# Designing a nanobody against a Paenibacillus immunity 53 family protein

Target, an immunity 53 family protein from Paenibacillus: MLSLQNNVSKKEVDTLDTLKWLQTWYEQNCNGDWEHSNGVKIETVDNPGWYVEINLVETKLEYKCFDLKEIEKDEQNWYYCKVEDGVFHGAGGAGNLEEILICFKQWATEE

Starting nanobody, numbered sequentially along the chain: QVQLVESGGGLVQAGGSLRLSCAASGRTLSRYFIGWFRQAQGKEREFVATINWSSGTTYYTNSVKGRFTISRDDATNTVYLQMNSLKPEDTAIYYCAAAHTAIESLFGKVDAYDYWGQGTQVTVSS

A model of the two together, with the target as the first chain:
Amino acid sequence: MLSLQNNVSKKEVDTLDTLKWLQTWYEQNCNGDWEHSNGVKIETVDNPGWYVEINLVETKLEYKCFDLKEIEKDEQNWYYCKVEDGVFHGAGGAGNLEEILICFKQWATEE
Amino acid sequence: QVQLVESGGGLVQAGGSLRLSCAASGRTLSRYFIGWFRQAQGKEREFVATINWSSGTTYYTNSVKGRFTISRDDATNTVYLQMNSLKPEDTAIYYCAAAHTAIESLFGKVDAYDYWGQGTQVTVSS
């Protein structure tokens, strides 16, 4: 039963699930070598907003097709995700880091 | 989300000038580079010039520096390429293109540009 989590909304559970998933994904790709040249970058940009870069080279995702995702709800609520040359690129408004990470997880875990 | 329509191509003698126009429409142009690529017959599409819409920062390929100027007009959502001192080697189809500024380090790479116009022919006679 989910007694400790009874008051947690579905969105909050999905968000925690995504962060844990990303940690596991990263850990699963660490092999003593890959992580020295590759990894996950999450940084703020002066626009203001977020930039996410995830290197996919030598992972199971390296050649997986990605359909461009570009969502604009308004000037402050937007995100953009693209895979190019073995790198996942995400960008979004100051409040949109979650959407970028969910986009990566959903793509990575699709069939 | 960005639509681009080029105009202003044509035939010009070497040493002459042309101005290309790219009418852009979309919800938030400030998140894009809008620029120009060109493709000569039998060649790959190559970067010419681009402008960051919000900052006004410009970039040029080396062969056009000092001869071409890219600019934008906020009132008409239009990007211009002023081409001076034209040479026969400038002959190509010129494409307007837009790329999200999230991948700013890739501003000169064709694959970074998600939106493209139909192209306008520029022919420079010797």

All structures and binding effects described here are computed predictions rather than experimental measurements.

## 1. Y32G

For predicted binding, is the Y32G mutant an upgrade or a downgrade on the starting nanobody?

A downgrade. The binder's Tyr32, in CDR1, hydrogen-bonds to target Glu70. Glycine has no side chain to make that bond, and the mutant has no reliable modelled position on the target. The starting nanobody remains the parent sequence, meaning the best design so far.

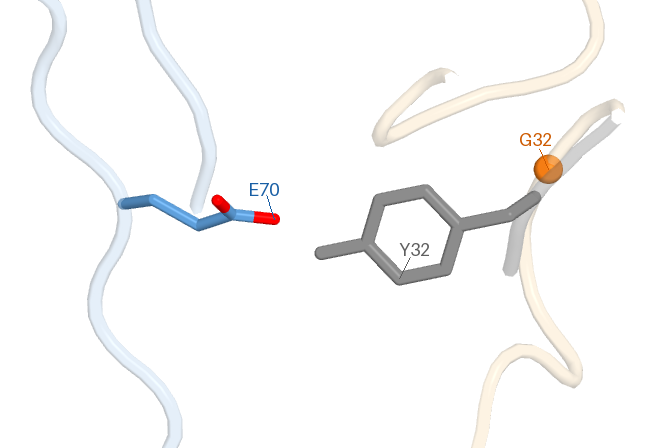
Y32G laid onto the parent's pose near Glu70, with the old side chain gray, the new residue orange and the target blue. Only one of the repeated predictions is pictured each time, with dashes for its possible hydrogen bonds; the text follows the consensus of the predictions, so the two can differ.

## 2. Y32D

How should the Y32D mutant rank against the parent sequence in predicted binding?

Below it. Aspartate replaces the tyrosine's hydrogen-bond donor with a negative charge, which probably repels target Glu70. No convincing complex emerges, and the change is dropped.

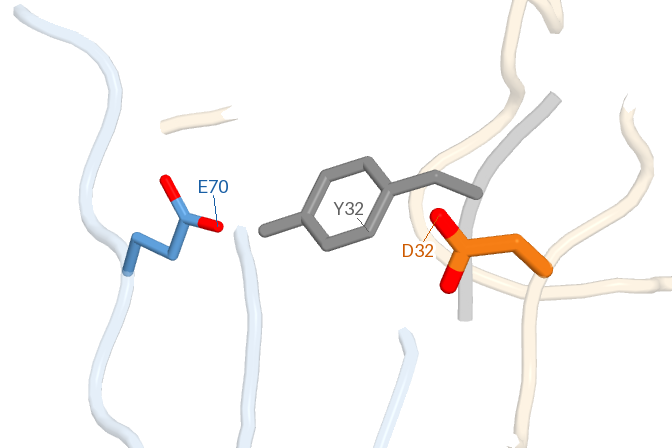
Y32D beside target Glu70.

## 3. T28I/Y32F/T101S/I103R

Is the T28I/Y32F/T101S/I103R mutant expected to bind less or more avidly than the parent sequence?

Less avidly. In the parent, Thr28 (CDR1) grazes target Glu72, Thr101 (CDR3) grazes target Asn47, and Ile103 (CDR3) rests against target His89. Phe32 lacks the hydroxyl that bonds to target Glu70, while Arg103 puts a charge at a packing position. Either could hurt, but the mutant's placement is uncertain and no single change can be blamed.

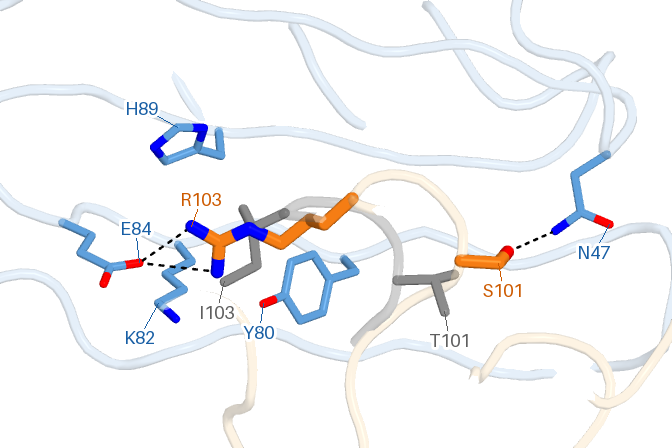
I103R and T101S with target Asn47, Tyr80, Lys82, Glu84 and His89.

## 4. R27H/R31A/I103Q/A112T

True or false: the R27H/R31A/I103Q/A112T mutant is predicted to outperform the parent sequence in binding.

False, it is predicted to underperform, with no well-defined complex. The parent's Arg27 (CDR1) and Ala112 (CDR3) only brush target Glu72 and Lys82, respectively. Its Arg31 (CDR1) does much more, forming a salt bridge with target Glu72, hydrogen-bonding to the Glu75 backbone and lying against Trp78. Losing that arginine is a plausible cause, though the polar glutamine at binder position 103 may contribute.

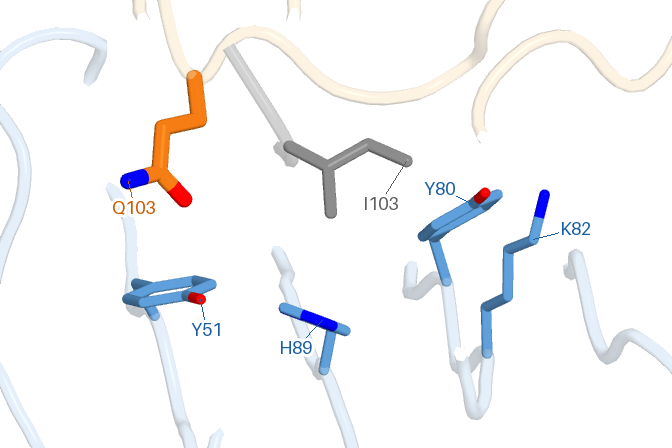
I103Q laid onto the parent's pose, with target Tyr51, Tyr80, Lys82 and His89.

## 5. A112R

Is the A112R mutant a stronger predicted binder than the parent sequence?

No, weaker. The binder's small Ala112 just reaches target Lys82. Arginine may crowd that spot and repel the lysine, although the modelled complex is too uncertain to confirm this.

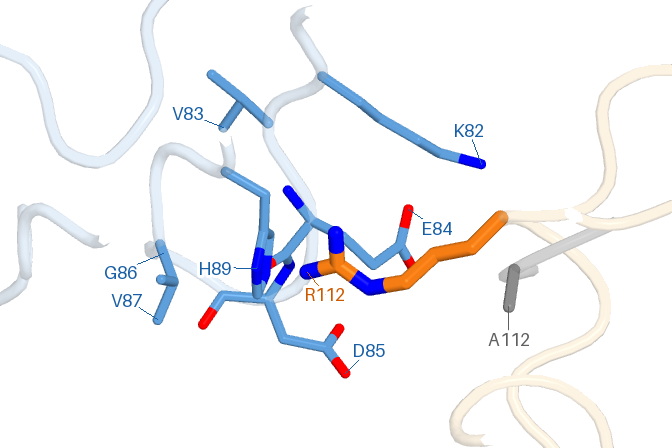
A112R laid onto the parent's pose, near target Lys82, Glu84, Asp85 and His89.

## 6. H100R

Is the H100R mutant an upgrade or a downgrade in computed binding?

A downgrade. In the parent sequence, His100 of CDR3 nestles against target Trp78 and Tyr80. A compact ring probably fits this aromatic patch better than a long, charged chain, and the mutant finds no dependable binding position.

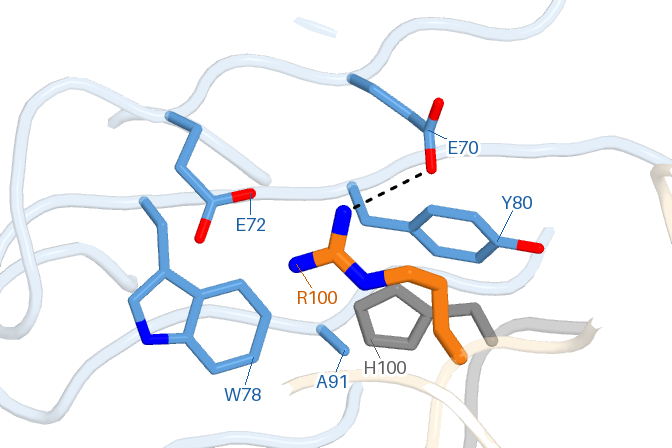
H100R with target Glu70, Glu72, Trp78, Tyr80 and Ala91.

## 7. Y115F

Where does the Y115F mutant rank against the parent sequence in modelled binding?

Below it. The binder's Tyr115, in CDR3, hydrogen-bonds to target Glu70. Phenylalanine removes only the hydroxyl, yet no trustworthy complex results, suggesting that this bond matters.

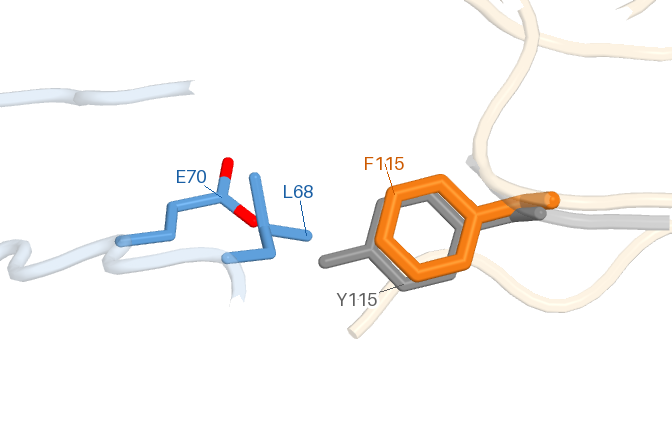
Y115F beside target Leu68 and Glu70.

## 8. I103L

Is the I103L mutant predicted to bind less or more avidly than the parent sequence?

Far more avidly. The binder's Ile103 lies against target His89, and Leu103 keeps that contact while also reaching target Lys82. The two side chains are equal in size and both hydrophobic, so the gain probably comes from shape: leucine branches farther from the backbone. I103L is carried forward into the parent sequence.

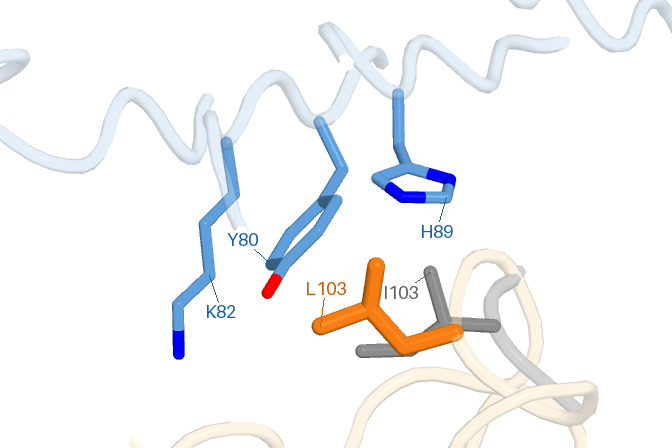
I103L with target Tyr80, Lys82 and His89.

## 9. Y32V/H100G/L106F/D114S

True or false: the Y32V/H100G/L106F/D114S mutant is expected to outperform the parent sequence in binding.

False, it is expected to fall far short, and it cannot be placed reliably. The changes remove the binder's Tyr32 hydroxyl and His100 ring, and enlarge Leu106 (CDR3), which rests on target Glu84. They also remove Asp114 (CDR3), which touches target Leu68, hydrogen-bonds to Tyr80 and forms a salt bridge with Lys82. The individual costs cannot be separated.

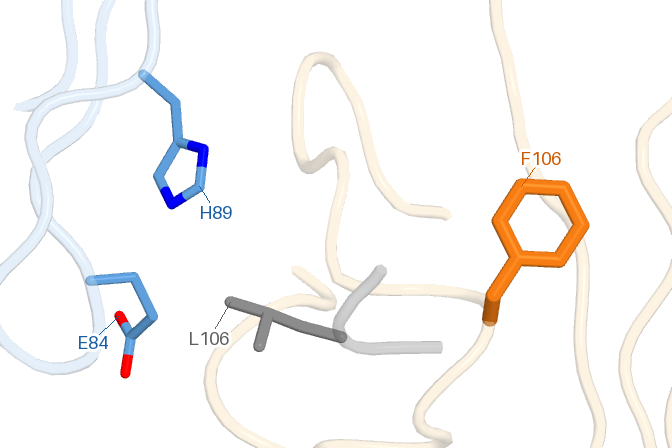
L106F laid onto the parent's pose, with target Glu84 and His89.

## 10. R31I

Is the R31I mutant computed to be a stronger binder than the parent sequence?

No, much weaker. Isoleucine can reproduce neither the arginine's salt bridge with target Glu72 nor its hydrogen bond to the Glu75 backbone. No credible complex appears, so hydrophobic bulk near target Trp78 seems insufficient.

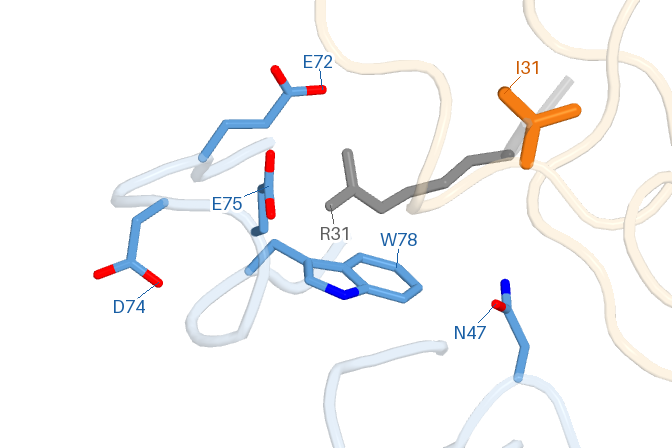
R31I with target Asn47, Glu72, Asp74, Glu75 and Trp78.

## 11. L103Y/L106R/A112S/D114N

For predicted binding, is the L103Y/L106R/A112S/D114N mutant an upgrade or a downgrade?

A large downgrade, with no clear bound arrangement. In the binder, bulky tyrosine replaces the leucine against target Lys82 and His89, and arginine replaces the one against Glu84. Ser112 alters a marginal contact with target Lys82, while Asn114 gives up the charge that pairs with that lysine. Any of these could contribute.

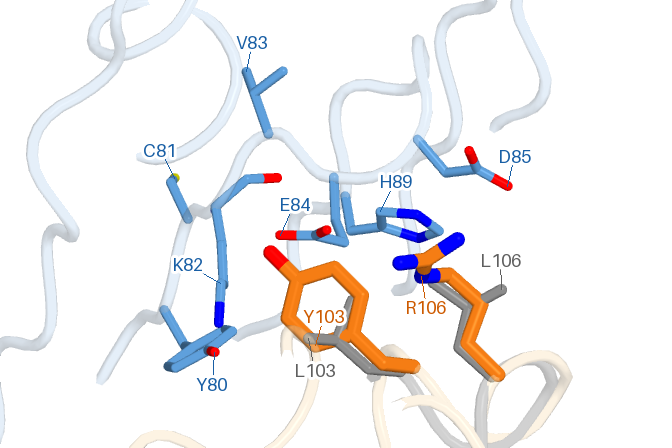
L103Y and L106R laid onto the parent's pose, near target Tyr80, Lys82, Glu84, Asp85 and His89.

## 12. R27N/Y32W/T57S/S105K

How should the R27N/Y32W/T57S/S105K mutant rank against the parent sequence in predicted binding?

Above it. In the current parent, Arg27 lies against target Glu70 and forms a salt bridge with Glu72. Asn27 instead hydrogen-bonds to both and rests against Glu72. The binder's Trp32 trades tyrosine's hydrogen bond for packing against target Glu70.

Binder position 57 (CDR2) makes no lasting contact before or after. Lys105 (CDR3) replaces a similarly detached serine and approaches the like charge of target Lys41. The reworked CDR1 contacts may explain the gain, but none is tested alone. All four changes are carried forward.

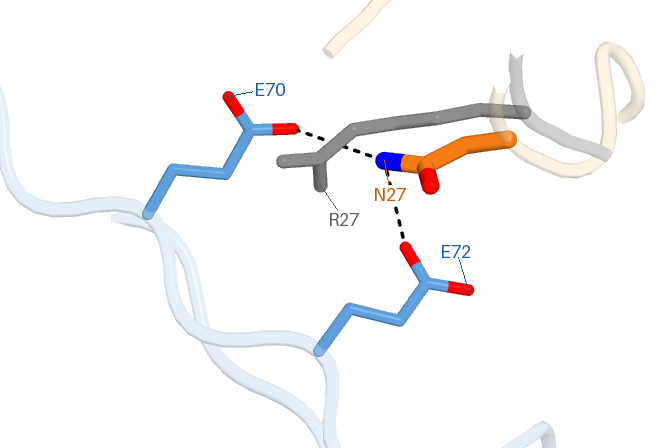
R27N beside target Glu70 and Glu72.

## 13. N52R

Is the N52R mutant expected to bind less or more avidly than the parent sequence?

More avidly. Neither asparagine nor arginine at this CDR2 position touches the target consistently, so the contacts do not explain the gain. N52R joins the parent sequence.

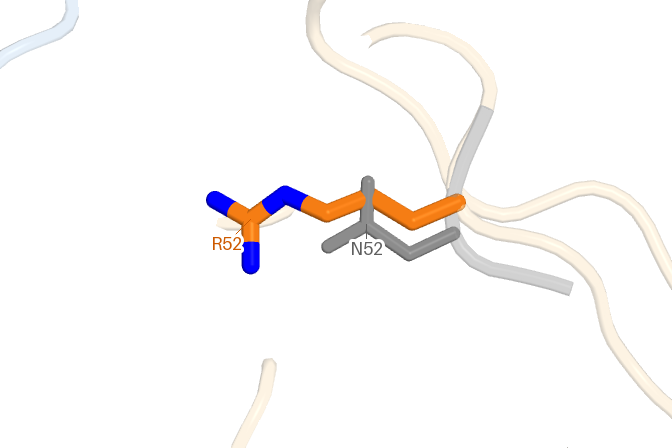
N52R, with no target residue close enough to be drawn.

## 14. T28N

True or false: the T28N mutant is predicted to outperform the parent sequence in binding.

False, the two are predicted to roughly tie. Both small polar side chains only skim target Glu72 and Glu75, so there is probably little to gain or lose. The binder keeps Thr28.

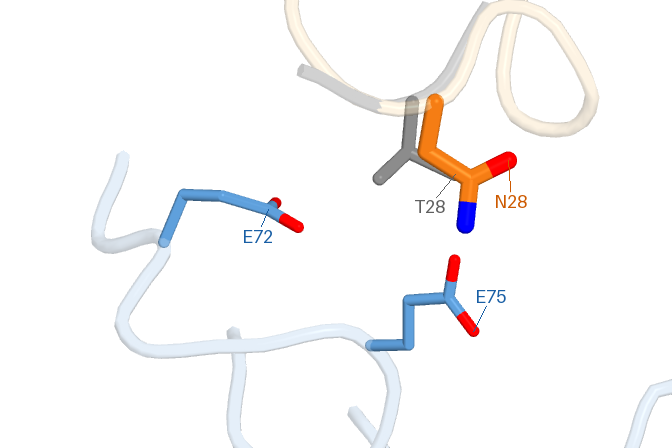
T28N near target Glu72 and Glu75.

## 15. D114M

Is the D114M mutant a stronger predicted binder than the parent sequence?

No, far weaker. The binder's Asp114 sits against target Leu68 and Tyr80, hydrogen-bonds to Tyr80 and pairs with the charge of Lys82. Methionine offers packing but cannot reproduce those polar links. The mutant has no reliable placement, suggesting that the carboxylate is an anchor.

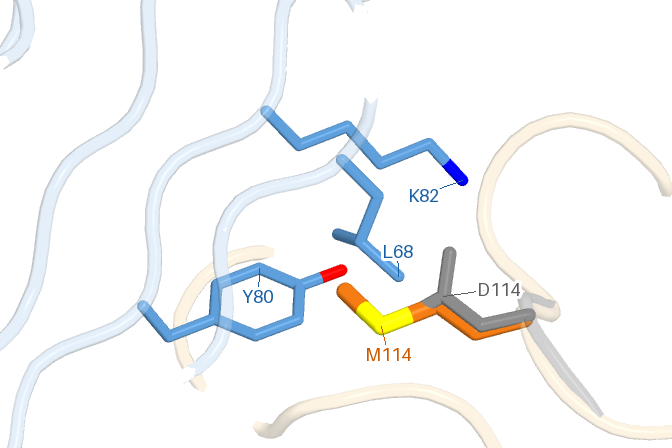
D114M laid onto the parent's pose, with target Leu68, Tyr80 and Lys82.

## 16. H100I

In modelled binding, is the H100I mutant an upgrade or a downgrade?

A large downgrade. Like histidine, Ile100 contacts target Trp78 and Tyr80, but the binder's Ala102, Leu103 and Leu106 lose their packing against target Tyr80, Lys82 and Glu84, respectively. New contacts do not compensate: binder Arg31 packs against target Glu72, Arg52 forms a salt bridge with target Asp46, and Thr101 hydrogen-bonds to target Asn47. Histidine may help seat the rest of CDR3.

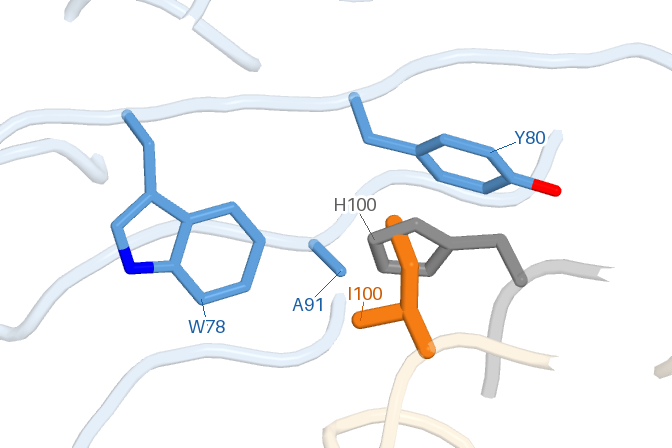
H100I with target Trp78, Tyr80 and Ala91.

## 17. D111Y

Is the D111Y mutant predicted to bind less or more avidly than the parent sequence?

Far less avidly. The binder's Asp111, in CDR3, lies against target Glu84 despite their like charges and makes a backbone hydrogen bond to target Lys82. Tyrosine keeps both contacts and removes the charge conflict. Elsewhere, binder Arg31 gains packing against target Glu72, while Leu106 loses touch with target Glu84. The large ring may displace that leucine, but the contacts do not fully explain so large a loss.

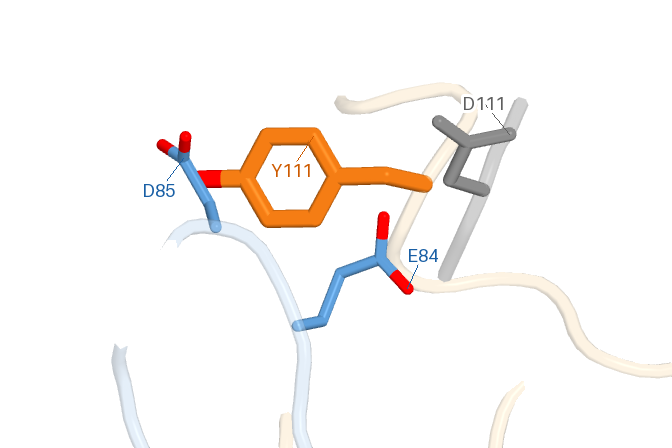
D111Y beside target Glu84 and Asp85.

## 18. W32R

True or false: the W32R mutant is expected to outperform the parent sequence in binding.

False, it is expected to underperform. The binder's Arg32 forms a salt bridge with target Glu70 in place of tryptophan's packing, and its neighbor Arg31 loses the hydrogen bond to the backbone of target Glu75. A broad ring appears more useful here than a complementary charge, so Trp32 stays.

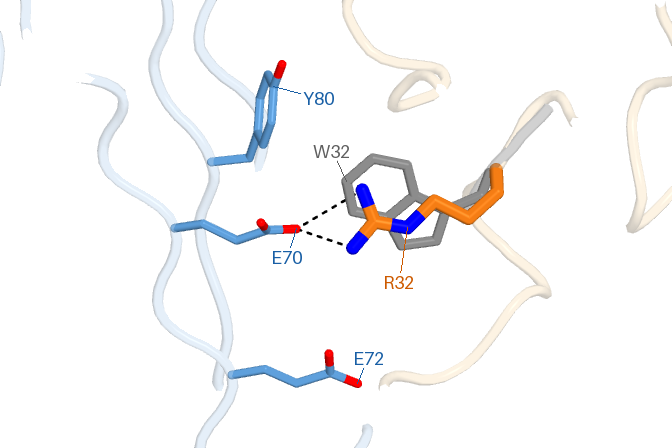
W32R with target Glu70, Glu72 and Tyr80.

## What this target wants from a binder

The best design carries R27N/Y32W/N52R/T57S/I103L/S105K. Its complex is modelled with confidence, and it is predicted to bind far better than the starting nanobody.

Final sequence: QVQLVESGGGLVQAGGSLRLSCAASGNTLSRWFIGWFRQAQGKEREFVATIRWSSGSTYYTNSVKGRFTISRDDATNTVYLQMNSLKPEDTAIYYCAAAHTALEKLFGKVDAYDYWGQGTQVTVSS

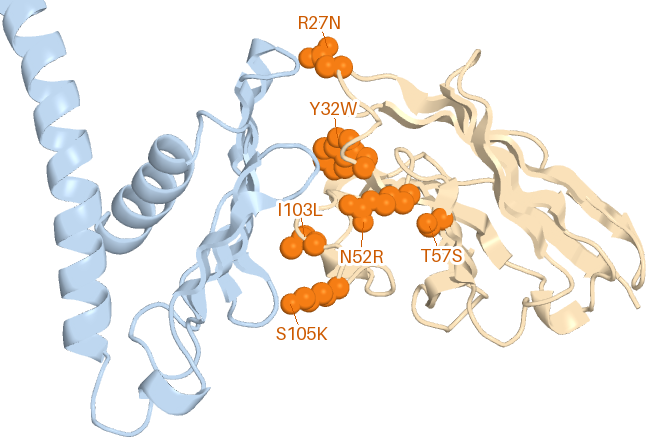
The whole final complex, with the target pale blue, the binder pale orange and the side chains that differ from the start as orange spheres.

The predictions favor a binder that covers the target's strands with CDR1 and CDR3. In CDR1, they favor Arg31 to engage target Glu72, Glu75 and Trp78, and tryptophan or tyrosine at position 32 against target Glu70. Asn27 suits this acidic patch in the best design, though its own contribution is untested, and position 28 accepts threonine or asparagine.

In CDR3, they favor His100 against target Trp78 and Tyr80, and leucine over isoleucine at position 103, against target Lys82 and His89. They also favor the Asp114 carboxylate for target Tyr80 and Lys82, the Tyr115 hydroxyl for target Glu70, and keeping Asp111 and probably Leu106 against target Glu84. In the final model, binder Lys105 and Lys109 form salt bridges with target Glu53 and Asp85, respectively, but their separate value is unknown.

The predictions disfavor glycine or aspartate at binder position 32, hydrophobic replacements for Arg31, His100 or Asp114, and tyrosine at 111. Although the site is rich in acidic residues, arginine at binder position 32, 100 or 112 lowers predicted binding, so local fit appears to matter more than added positive charge.